# Residue replacements in a nanobody against a pyruvate dehydrogenase E2 component

The target is the pyruvate dehydrogenase E2 component (dihydrolipoamide acetyltransferase) from Phyllobacterium.

Target sequence: MHQLGAIEMGEKAGAPVVFLHGFGGTAASWHPVQTTISEKHTTIAFDLPGHGASLDYSDAVTARHFAQAVIDDIGGRNIQKVHLVGHSMGGATAALIAAFAPEKVSSLTLLAPGGFGPDINGRLLQHYADAREYDDLKMALEGMFGWRHPVPEDMIRRDAELHRKPGQIERLDAILVRMMKDGLQGTIPKEFLEAFTMPVTVAWGRLDNVLPLYQSEGLPSSFAVHRFDGAGHMLIEEIPDEVISLILATVGAG

Starting nanobody, numbered sequentially rather than by an antibody scheme: QVKLQESGGGLVQPGGSLRLSCASSVPISRFLVLGWYRQAPGKQRELVAGIMSSGATVYADSVKGRFTISRDDAKNTVFLQMNSLTTEDTAVYYCNAHRFNFFGDDQYWGQGTQVTVSS

Predicted complex (target, then binder):
Amino acid sequence: MHQLGAIEMGEKAGAPVVFLHGFGGTAASWHPVQTTISEKHTTIAFDLPGHGASLDYSDAVTARHFAQAVIDDIGGRNIQKVHLVGHSMGGATAALIAAFAPEKVSSLTLLAPGGFGPDINGRLLQHYADAREYDDLKMALEGMFGWRHPVPEDMIRRDAELHRKPGQIERLDAILVRMMKDGLQGTIPKEFLEAFTMPVTVAWGRLDNVLPLYQSEGLPSSFAVHRFDGAGHMLIEEIPDEVISLILATVGAG
Amino acid sequence: QVKLQESGGGLVQPGGSLRLSCASSVPISRFLVLGWYRQAPGKQRELVAGIMSSGATVYADSVKGRFTISRDDAKNTVFLQMNSLTTEDTAVYYCNAHRFNFFGDDQYWGQGTQVTVSS
């Protein structure tokens, strides 16, 4: 099987820290976080199927397919255990890996993860997926941010370049169609999360306009749950220092 | 296309035992979670026990220590061993399987099997 696109940093002993981006992202989305974490850990940020360098990896369009692709890639590298960090769609993917293969997961950091409740702002995601011009893309991204940080100019340019890559918008549309049924996302019943034994941290922005804050409620008491005033959905860009601190604490507990 | 078939229900005295079985028409290794739910007359359906593909289990508080969920992947079957039964365990018991694609709904239900606990 072909390897997923990836950005690797650091050469340290111990379990690597693996980063999984959200809808419309790439491995490069993690750069400000990955560079700091790589000072102490081996890190791998993947391009999930249908994104970036993994655009033609497979026909995969669901988080379960993404989870299997990551498991296969890690196995192909002879890596036995990893720390997982997932944002949004990548959070749903990370949670599924921990559910299917808990023996491979040393710790789990979930940033505004998908699948923790039925509500999802499909209209905003569709607007983002279809944006072809700078101004439309900027407007869609602004809808995903809170008040802690403006949308970075280089993020808008990077996403515009991504959307110009032949086939990229079509794959985003295919994923989005499969992501929802009747305007709702699929969910994991929260009582099954009680079976997770690895350290788990969940973070949410209180102004999240993509996945509403209430989805952070009702989680196992063993999970460390953090809710950030002023932050929206795009935690990596909005609160990178806080994200780094949460990752290091969670990795240290595993 | 996925079919779940329950069996093993019936009438039993308080303090007795029953073993429920749920046979799947497809390999059960393909599901993230398999479980048993129950519904008593006039009540909402509730989770009784679940088993994840990892082997990890969850139980409702009302059945902990009395019920045991297990799976046999070679036989594509999930079991619920029910001990120390009381009249409050009387319900229709449903087998449930979830693939959990998170962004799609792949949930399947059996038709149910009646369990009646009475003297």
């Amino acid at each position: 099987m072909h390897q997923l696109g990836a950005i690797e940093m650091g050469e340290k002993a111990g379990a690597p820290v693996v980063f999984l981006h959200g809808f419309g992202g790439t491995a490069a989305s993690w750069h400000p976080v990955q560079t700091t974490i790589s000072e102490k850990h081996t890190t791998i940020a993947f391009d999930l199927p249908g994104h970036g360098a993994s655009l033609d990896y497979s026909d995969a369009v669901t988080a379960r397919h993404f989870a299997q692709a990551v498991i296969d890639d890690i196995g192909g590298r002879n890596i036995q255990k990893v720390h997982l960090v997932g944002h949004s769609m990548g959070g749903a993917t990370a949670a599924l890996i921990a559910a299917f293969a808990p023996e491979k997961v040393s710790s789990l950091t979930l940033l505004a993860p998908g699948g923790f409740g039925p509500d999802i702002n499909g209209r905003l995601l569709q607007h983002y997926a279809d944006a072809r011009e700078y101004d439309d893309l900027k407007m869609a991204l602004e809808g995903m941010f809170g008040w802690r940080h403006p949308v970075p100019e280089d993020m808008i340019r990077r996403d515009a370049e991504l959307h110009r890559k032949p086939g990229q918008i079509e794959r985003l549309d295919a994923i989005l169609v499969r992501m929802m049924k009747d305007g709702l996302q699929g969910t994991i019943p929260k009582e099954f999360l009680e079976a997770f034994t690895m350290p788990v941290t969940v973070a949410w922005g209180r102004l999240d306009n993509v996945l509403p804050l209430y989805q952070s409620e009702g989680l196992p008491s063993s999970f460390a749950v953090h809710r950030f005033d002023g932050a929206g959905h795009m935690l990596i860009e909005e609160i990178p220092d806080e994200v780094i601190s949460l990752i290091l604490a969670t990795v240290g507990a595993g | 296309q996925v079919k779940l078939q329950e069996s093993g229900g019936g009438l039993v005295q308080p303090g007795g035992s029953l073993r429920l079985s749920c046979a799947s028409s497809v390999p059960i290794s393909r599901f993230l979670v398999l479980g048993w739910y129950r519904q008593a007359p006039g009540k909402q359906r509730e989770l009784v026990a679940g088993i994840m593909s990892s082997g990890a289990t969850v139980y409702a508080d009302s059945v902990k220590g009395r019920f045991t969920i297990s799976r046999d992947d070679a036989k594509n079957t999930v079991f619920l061993q029910m001990n120390s039964l009381t009249t409050e365990d009387t319900a229709v018991y449903y087998c449930n399987a979830h693939r959990f694609n998170f962004f799609g709904d792949d949930q399947y239900w059996g038709q149910g099997t009646q369990v009646t606990v009475s003297s």

All structures and outcomes described here come from computational prediction, not from experiment.

## Met52→Leu and Val58→Thr

With Met52→Leu and Val58→Thr in CDR2, the nanobody is predicted to bind worse. Originally, Met52 rests against target Ala99 and Val58 against target Phe192, both on helices. The variant cannot be placed reliably, so its contacts offer no explanation, and the starting design remains the parent sequence.

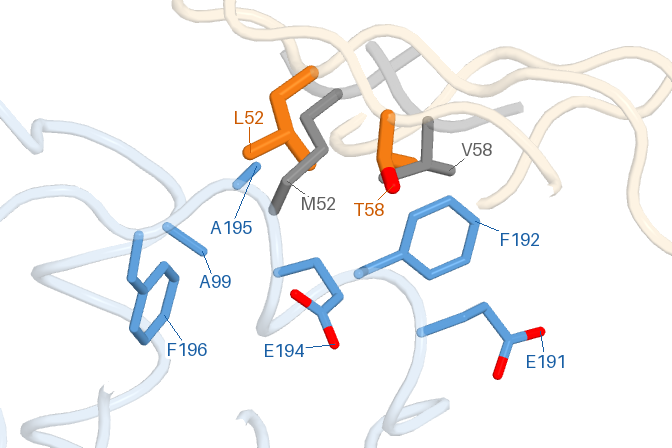
Met52→Leu and Val58→Thr near target Ala99 and Phe192, with old side chains gray, new ones orange and target residues blue. Dashes in these pictures mark polar contacts in a single prediction; the discussion ignores those that don't recur across predictions.

## Arg30→Val and Phe31→Arg

These CDR1 replacements leave predicted binding about the same. Position 30 loses its backbone hydrogen bond to target Arg64, while the previously unengaged position 31 bonds to target Arg64, Gln68 and the Phe100 backbone. Gains and losses may cancel, and neither replacement is kept.

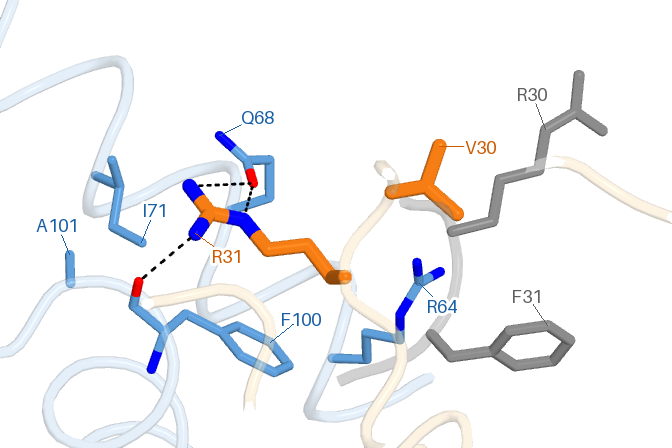
Arg30→Val and Phe31→Arg near target Arg64, Gln68 and Phe100, with the old binder superimposed on the new pose.

## Gly50→Pro and Gly104→Ile

The modelled interaction gets much weaker with this pair, which is discarded. Gly50 in CDR2 only grazes target Phe192, as Gly104 in CDR3 does target Gly186, and the variant has no dependable pose. Proline may distort the backbone, but its effect is not isolated.

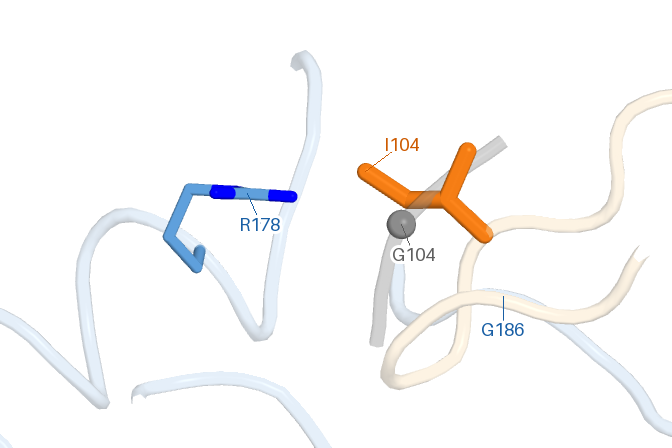
Gly104→Ile beside target Arg178 and Gly186.

## Met52→Leu and Asn101→Asp

Combining Met52→Leu with Asn101→Asp gives a variant predicted to bind better, which becomes the parent sequence. Position 52 moves from target Ala99 to Phe192 and Ala195, a nonpolar patch that plausibly suits branched leucine. In CDR3, position 101 stops packing against target Arg64 and merely brushes Thr62, while binder Phe102 loses its backbone bond to target Gly186. Either replacement could supply the gain.

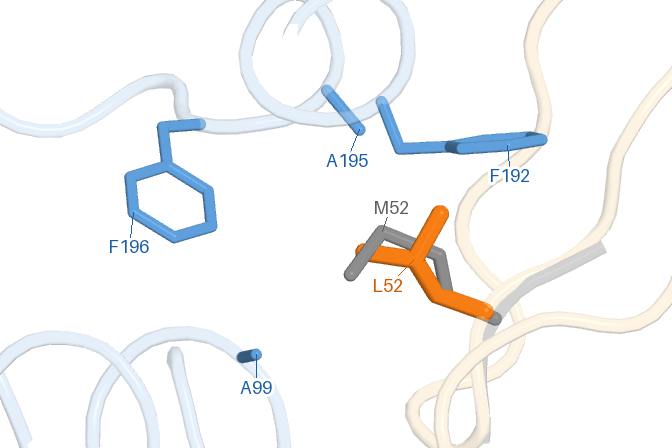
Met52→Leu among target Ala99, Phe192, Ala195 and Phe196.

## Val33→Ile and Val58→Ser

This variant is predicted to bind far worse and is dropped. Both binder valines lie against target Phe192, with Val58 also reaching Ala195. No reliable arrangement emerges afterwards, so crowding by isoleucine and lost nonpolar contact with serine remain conjectures.

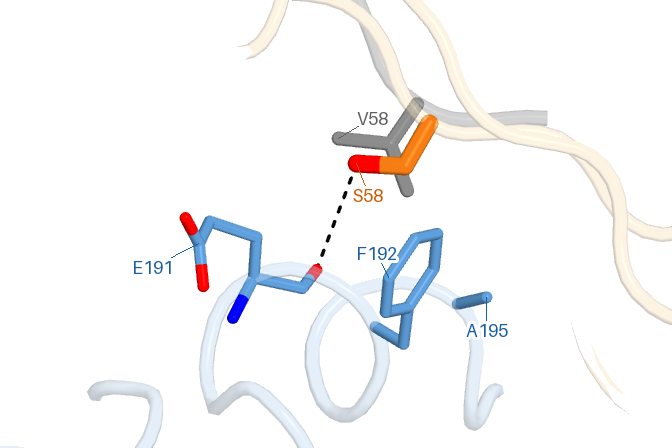
Val58→Ser near target Glu191, Phe192 and Ala195.

## Arg99→Glu and Gly104→Phe

The modelled interaction is essentially unchanged by these CDR3 replacements, and the parent sequence stays. Glu99 removes a positive charge near target Arg64 and forms a backbone hydrogen bond to it, while Phe104 only skims target Lys181. Relieving the apparent repulsion brings no net benefit in this pairing.

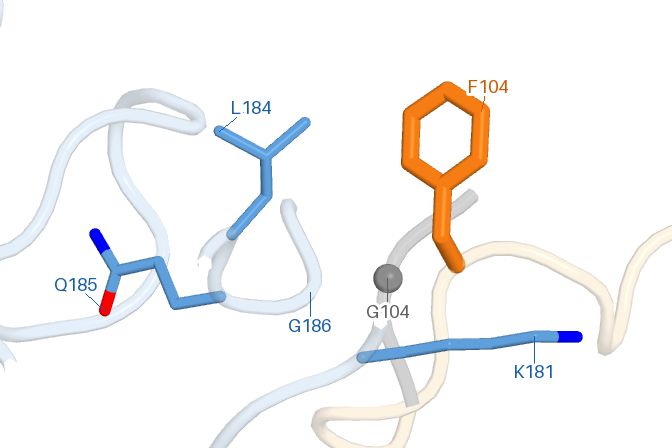
Gly104→Phe beside target Lys181, Gln185 and Gly186.

## His98→Tyr and Gly104→Asp

Together, these replacements weaken the modelled interaction and are not retained. Tyr98 preserves histidine's contact with target Pro189 and adds packing and a hydrogen bond at Thr187, while Asp104 hardly meets the target. Binder Asp101 gains a salt bridge to target Arg178, but binder Arg30 loses its bond to target Arg64. These mostly favorable changes do not explain the decline.

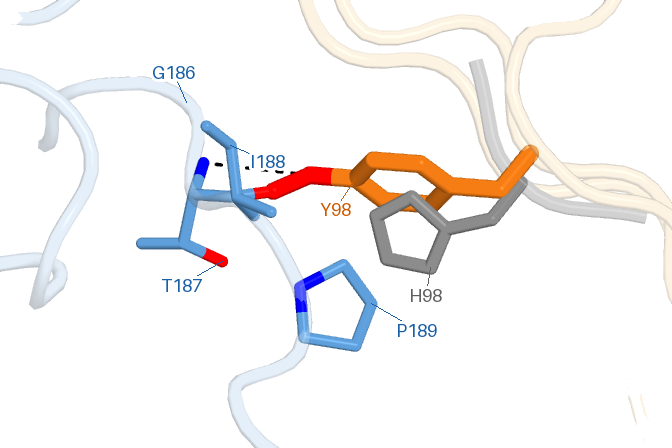
His98→Tyr beside target Thr187 and Pro189.

## Gly50→Phe and Phe103→Tyr

The nanobody is predicted to bind worse with this pair, so the parent sequence stands. Tyr103 lies against target Arg178 just as phenylalanine does. Phe50 reaches target Glu191 and Phe192, but binder Leu52 and Val58 both lose Phe192, suggesting that the added ring displaces useful packing.

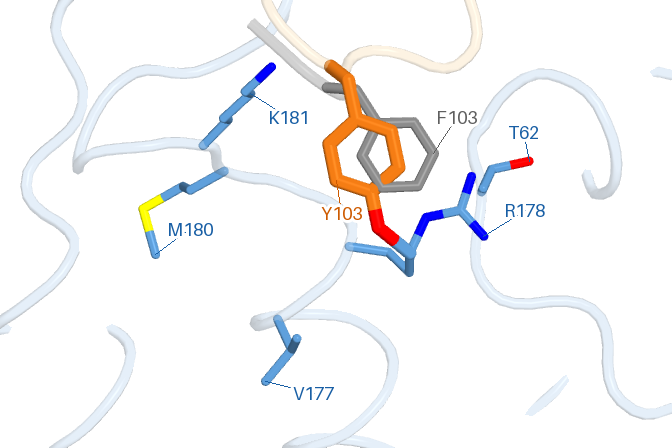
Phe103→Tyr near target Thr62, Arg178 and Lys181.

## Gly50→Thr and Ala56→Asp

Predicted binding falls sharply with these CDR2 replacements, and both are set aside. The original small residues lightly touch target Phe192 and Ala195, respectively. The variant has no trustworthy pose, although added bulk or charge could be awkward beside this nonpolar surface.

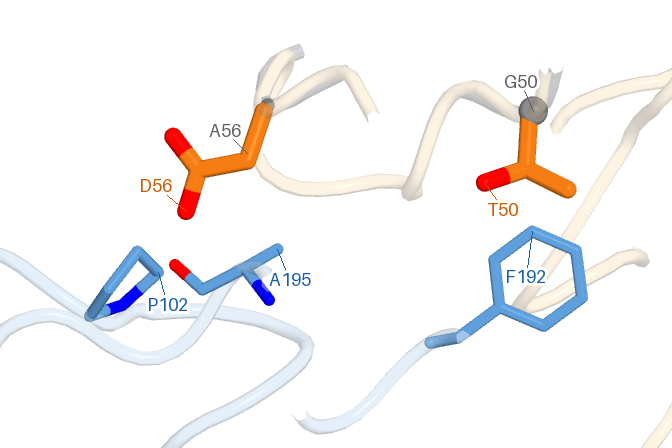
Gly50→Thr and Ala56→Asp near target Phe192 and Ala195, with the variant superimposed on the earlier pose.

## Val33→Ala, Ser54→Gly, Val58→Thr and His98→Asn

The modelled interaction gets stronger, and all four replacements enter the parent sequence. Although smaller, Ala33 and Asn98 retain contact with target Phe192 and Pro189, respectively. Gly54 trades packing against target Pro102 for a hydrogen bond between its backbone and that of target Ala99. Thr58 leaves target Phe192 for Glu194 while keeping Ala195.

Binder Leu52 also gains target Phe196, and binder Ala56 settles against target Ala195. Smaller side chains may let the surfaces approach more closely, but no single replacement can be credited.

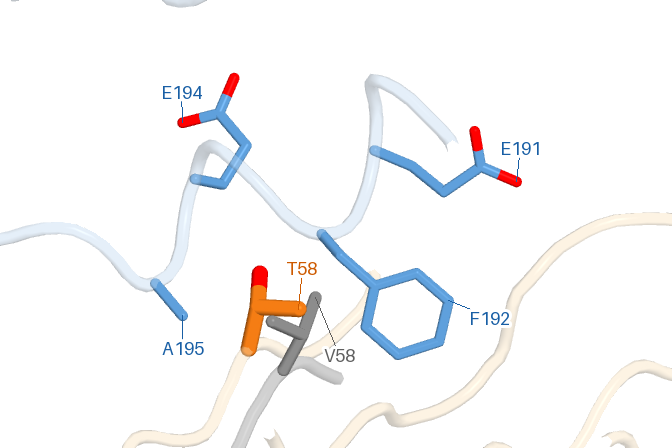
Val58→Thr beside target Phe192, Glu194 and Ala195.

## Phe31→Ser, Leu52→Val, Asp101→Lys and Gly104→His

This combination is predicted to bind much worse and is rejected. Leu52 contacts target Ala99, Phe192, Ala195 and Phe196, whereas the other three positions make only glancing contacts. Valine may be too short for that patch, and Lys101 may be repelled by target Arg64 and Arg178, but there is no reliable pose to check either idea.

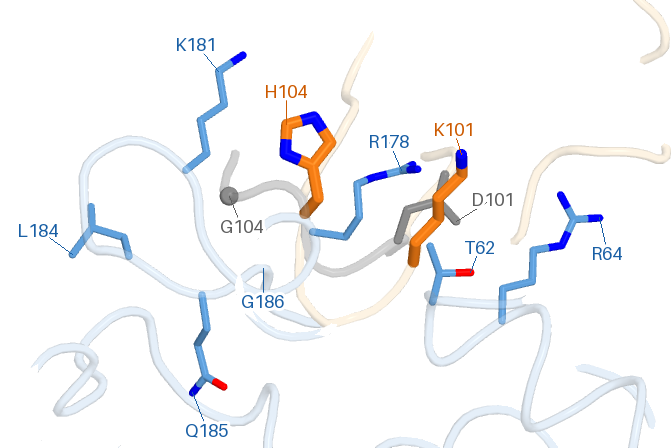
Asp101→Lys and Gly104→His near target Arg64, Arg178 and Lys181.

## Gly50→Asp

Gly50→Asp alone makes the modelled interaction far weaker, so glycine stays. Gly50 sits just within reach of target Phe192, and the aspartate variant finds no convincing placement. Since variants carrying proline, phenylalanine or threonine here also fare worse, the position probably has little room for a side chain.

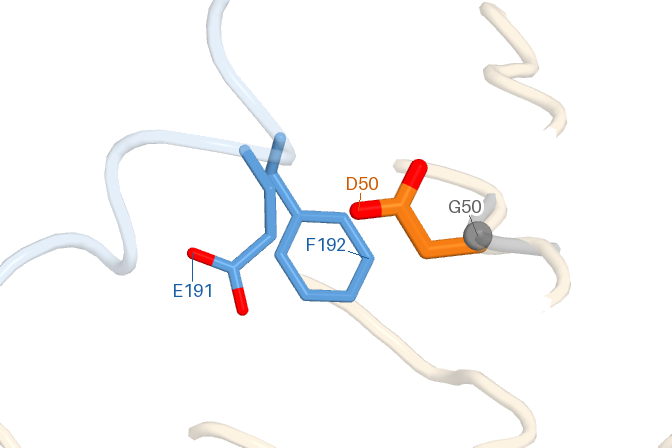
Gly50→Asp near target Glu191 and Phe192, with the variant overlaid on the earlier pose.

## Phe103→Gln and Asp105→Ser

With these CDR3 replacements the nanobody is predicted to bind better, and both carry forward. Gln103 gives up target Thr62, keeps Arg178, and forms backbone-to-backbone hydrogen bonds with Arg178 and Lys181. Where Asp105 has no steady partner, Ser105 bonds to both the backbone and side chain of target Thr187. Neutral polar residues appear to suit this edge of the site, though their contributions are not separated.

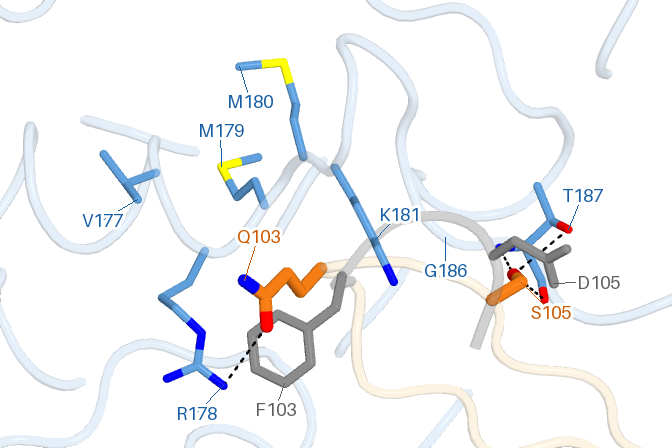
Phe103→Gln and Asp105→Ser near target Arg178, Lys181 and Thr187.

## Ala33→Pro, Phe100→Pro, Asp101→Ser and Phe102→Val

The modelled interaction weakens greatly, leaving the parent sequence unchanged. Before replacement, binder Phe100 lies against target Leu96, Gly115 and the Gly186–Ile188 loop, and binder Phe102 against target Ala63, Ala92 and Met179. Ala33 meets target Phe192, while Asp101 makes only light contacts. Losing the ring at position 100 or constraining the backbone with prolines could be costly, but the variant's pose is too uncertain to tell.

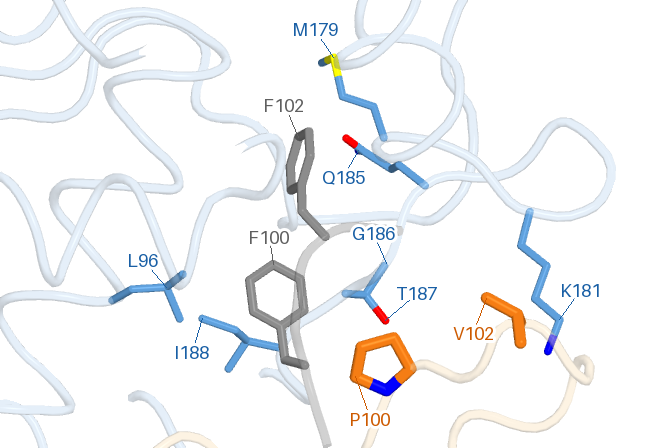
Phe100→Pro and Phe102→Val near target Leu96, Met179 and Ile188, with the variant overlaid on the earlier pose.

## Leu32→Phe

Leu32→Phe in CDR1 strengthens the modelled interaction and joins the parent sequence. The ring keeps leucine's contacts with target Leu96 and Ile188 and exchanges target Phe100 for Ala99, plausibly filling this hydrophobic surface more completely. Binder Asp101 also gains packing against target Thr62 and a bond to the Ala63 backbone, so part of the benefit may be indirect.

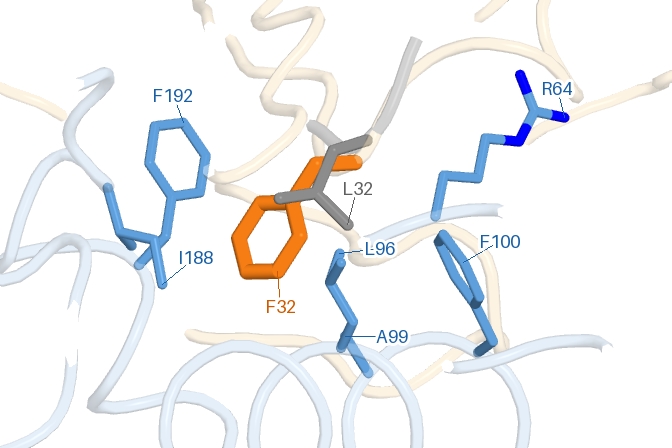
Leu32→Phe among target Leu96, Ala99, Phe100 and Ile188.

## Gly35→Ala, Asp101→Glu, Phe102→His and Gly104→Ser

This variant is predicted to bind worse and is not adopted. Ala35 gains packing against target Phe192 as binder Leu47 loses it. The longer Glu101 forms a salt bridge with target Arg64 but forfeits aspartate's hydrogen bonds to Thr62 and the Ala63 and Arg64 backbones. His102 leaves target Ala63 and Ala92, Ser104 remains peripheral, and binder Ser105 loses its bond to the target Thr187 backbone. The lost hydrogen bonds may outweigh the new charge pair.

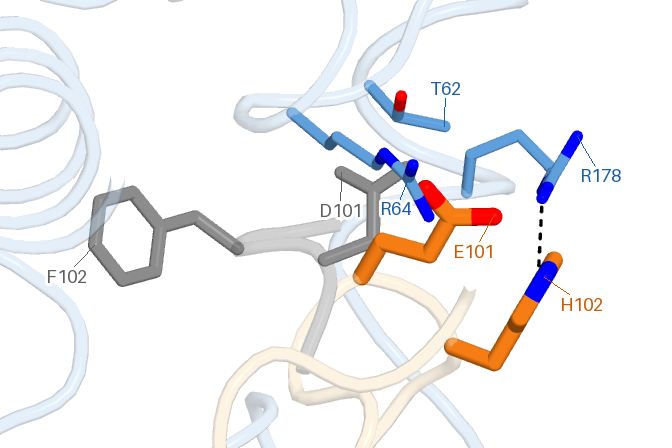
Asp101→Glu and Phe102→His near target Thr62, Arg64 and Arg178, with the old binder superimposed on the new pose.

## Phe102→Gly

With Phe102→Gly alone, the nanobody is predicted to bind better, and the replacement is kept. Packing against target Ala63 and Ala92 dwindles to light contact. Neighboring Asp101, however, now pairs its backbone with those of target Ala63 and Arg64 and rests against Arg64. Removing the ring may give CDR3 the room or flexibility to make these bonds.

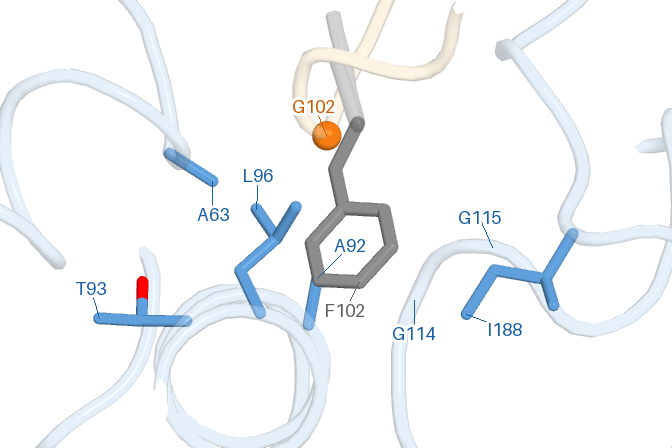
Phe102→Gly near target Ala63, Ala92 and Leu96.

## The resulting design

The Phe102→Gly variant is the best overall, with a confidently modelled interface and far better predicted binding than the starting nanobody. It also carries Leu32→Phe, Val33→Ala, Met52→Leu, Ser54→Gly, Val58→Thr, His98→Asn, Asn101→Asp, Phe103→Gln and Asp105→Ser.

Final sequence: QVKLQESGGGLVQPGGSLRLSCASSVPISRFFALGWYRQAPGKQRELVAGILSGGATTYADSVKGRFTISRDDAKNTVFLQMNSLTTEDTAVYYCNANRFDGQGSDQYWGQGTQVTVSS

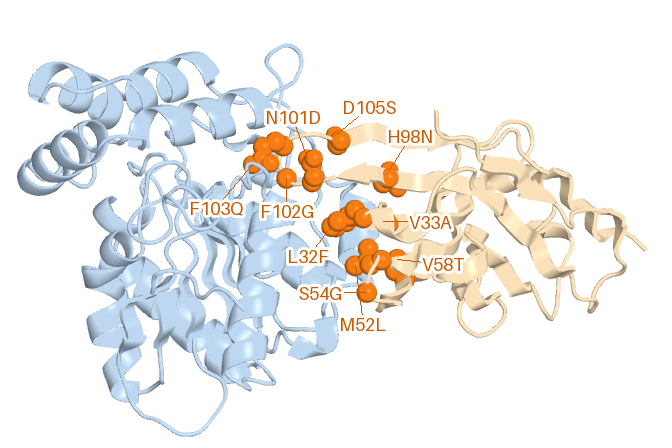
The final complex, with the target pale blue, the binder pale orange and side chains that differ from the start as orange spheres.

## What the predictions favor

The predictions favor a hydrophobic center. Binder Phe32 and Phe100 cover target Leu96 and Ile188, while binder Leu52 spans target Ala99, Phe192, Ala195 and Phe196. The nanobody's framework residues Tyr37 and Leu47 add contacts with target Glu191 and Phe192. Small binder residues accompany this packing at positions 33, 50, 54 and 102, with single replacements supporting glycine at 50 and 102.

Around that center, the favored designs use polar CDR3 residues and backbone hydrogen bonds. Binder Asp101 engages target Ala63 and Arg64 and forms a salt bridge with Arg178, while binder Gln103 and Ser105 bond to target Gly186 and Thr187.

The clearest thing to avoid is a side chain at binder position 50. Shortening Leu52, removing the binder's Phe100 ring and replacing Asp101 with lysine or glutamate also look unfavorable, although each is seen only alongside other replacements. Overall, the predictions favor a close fit that preserves backbone bonding, even at the cost of a large side chain's contacts.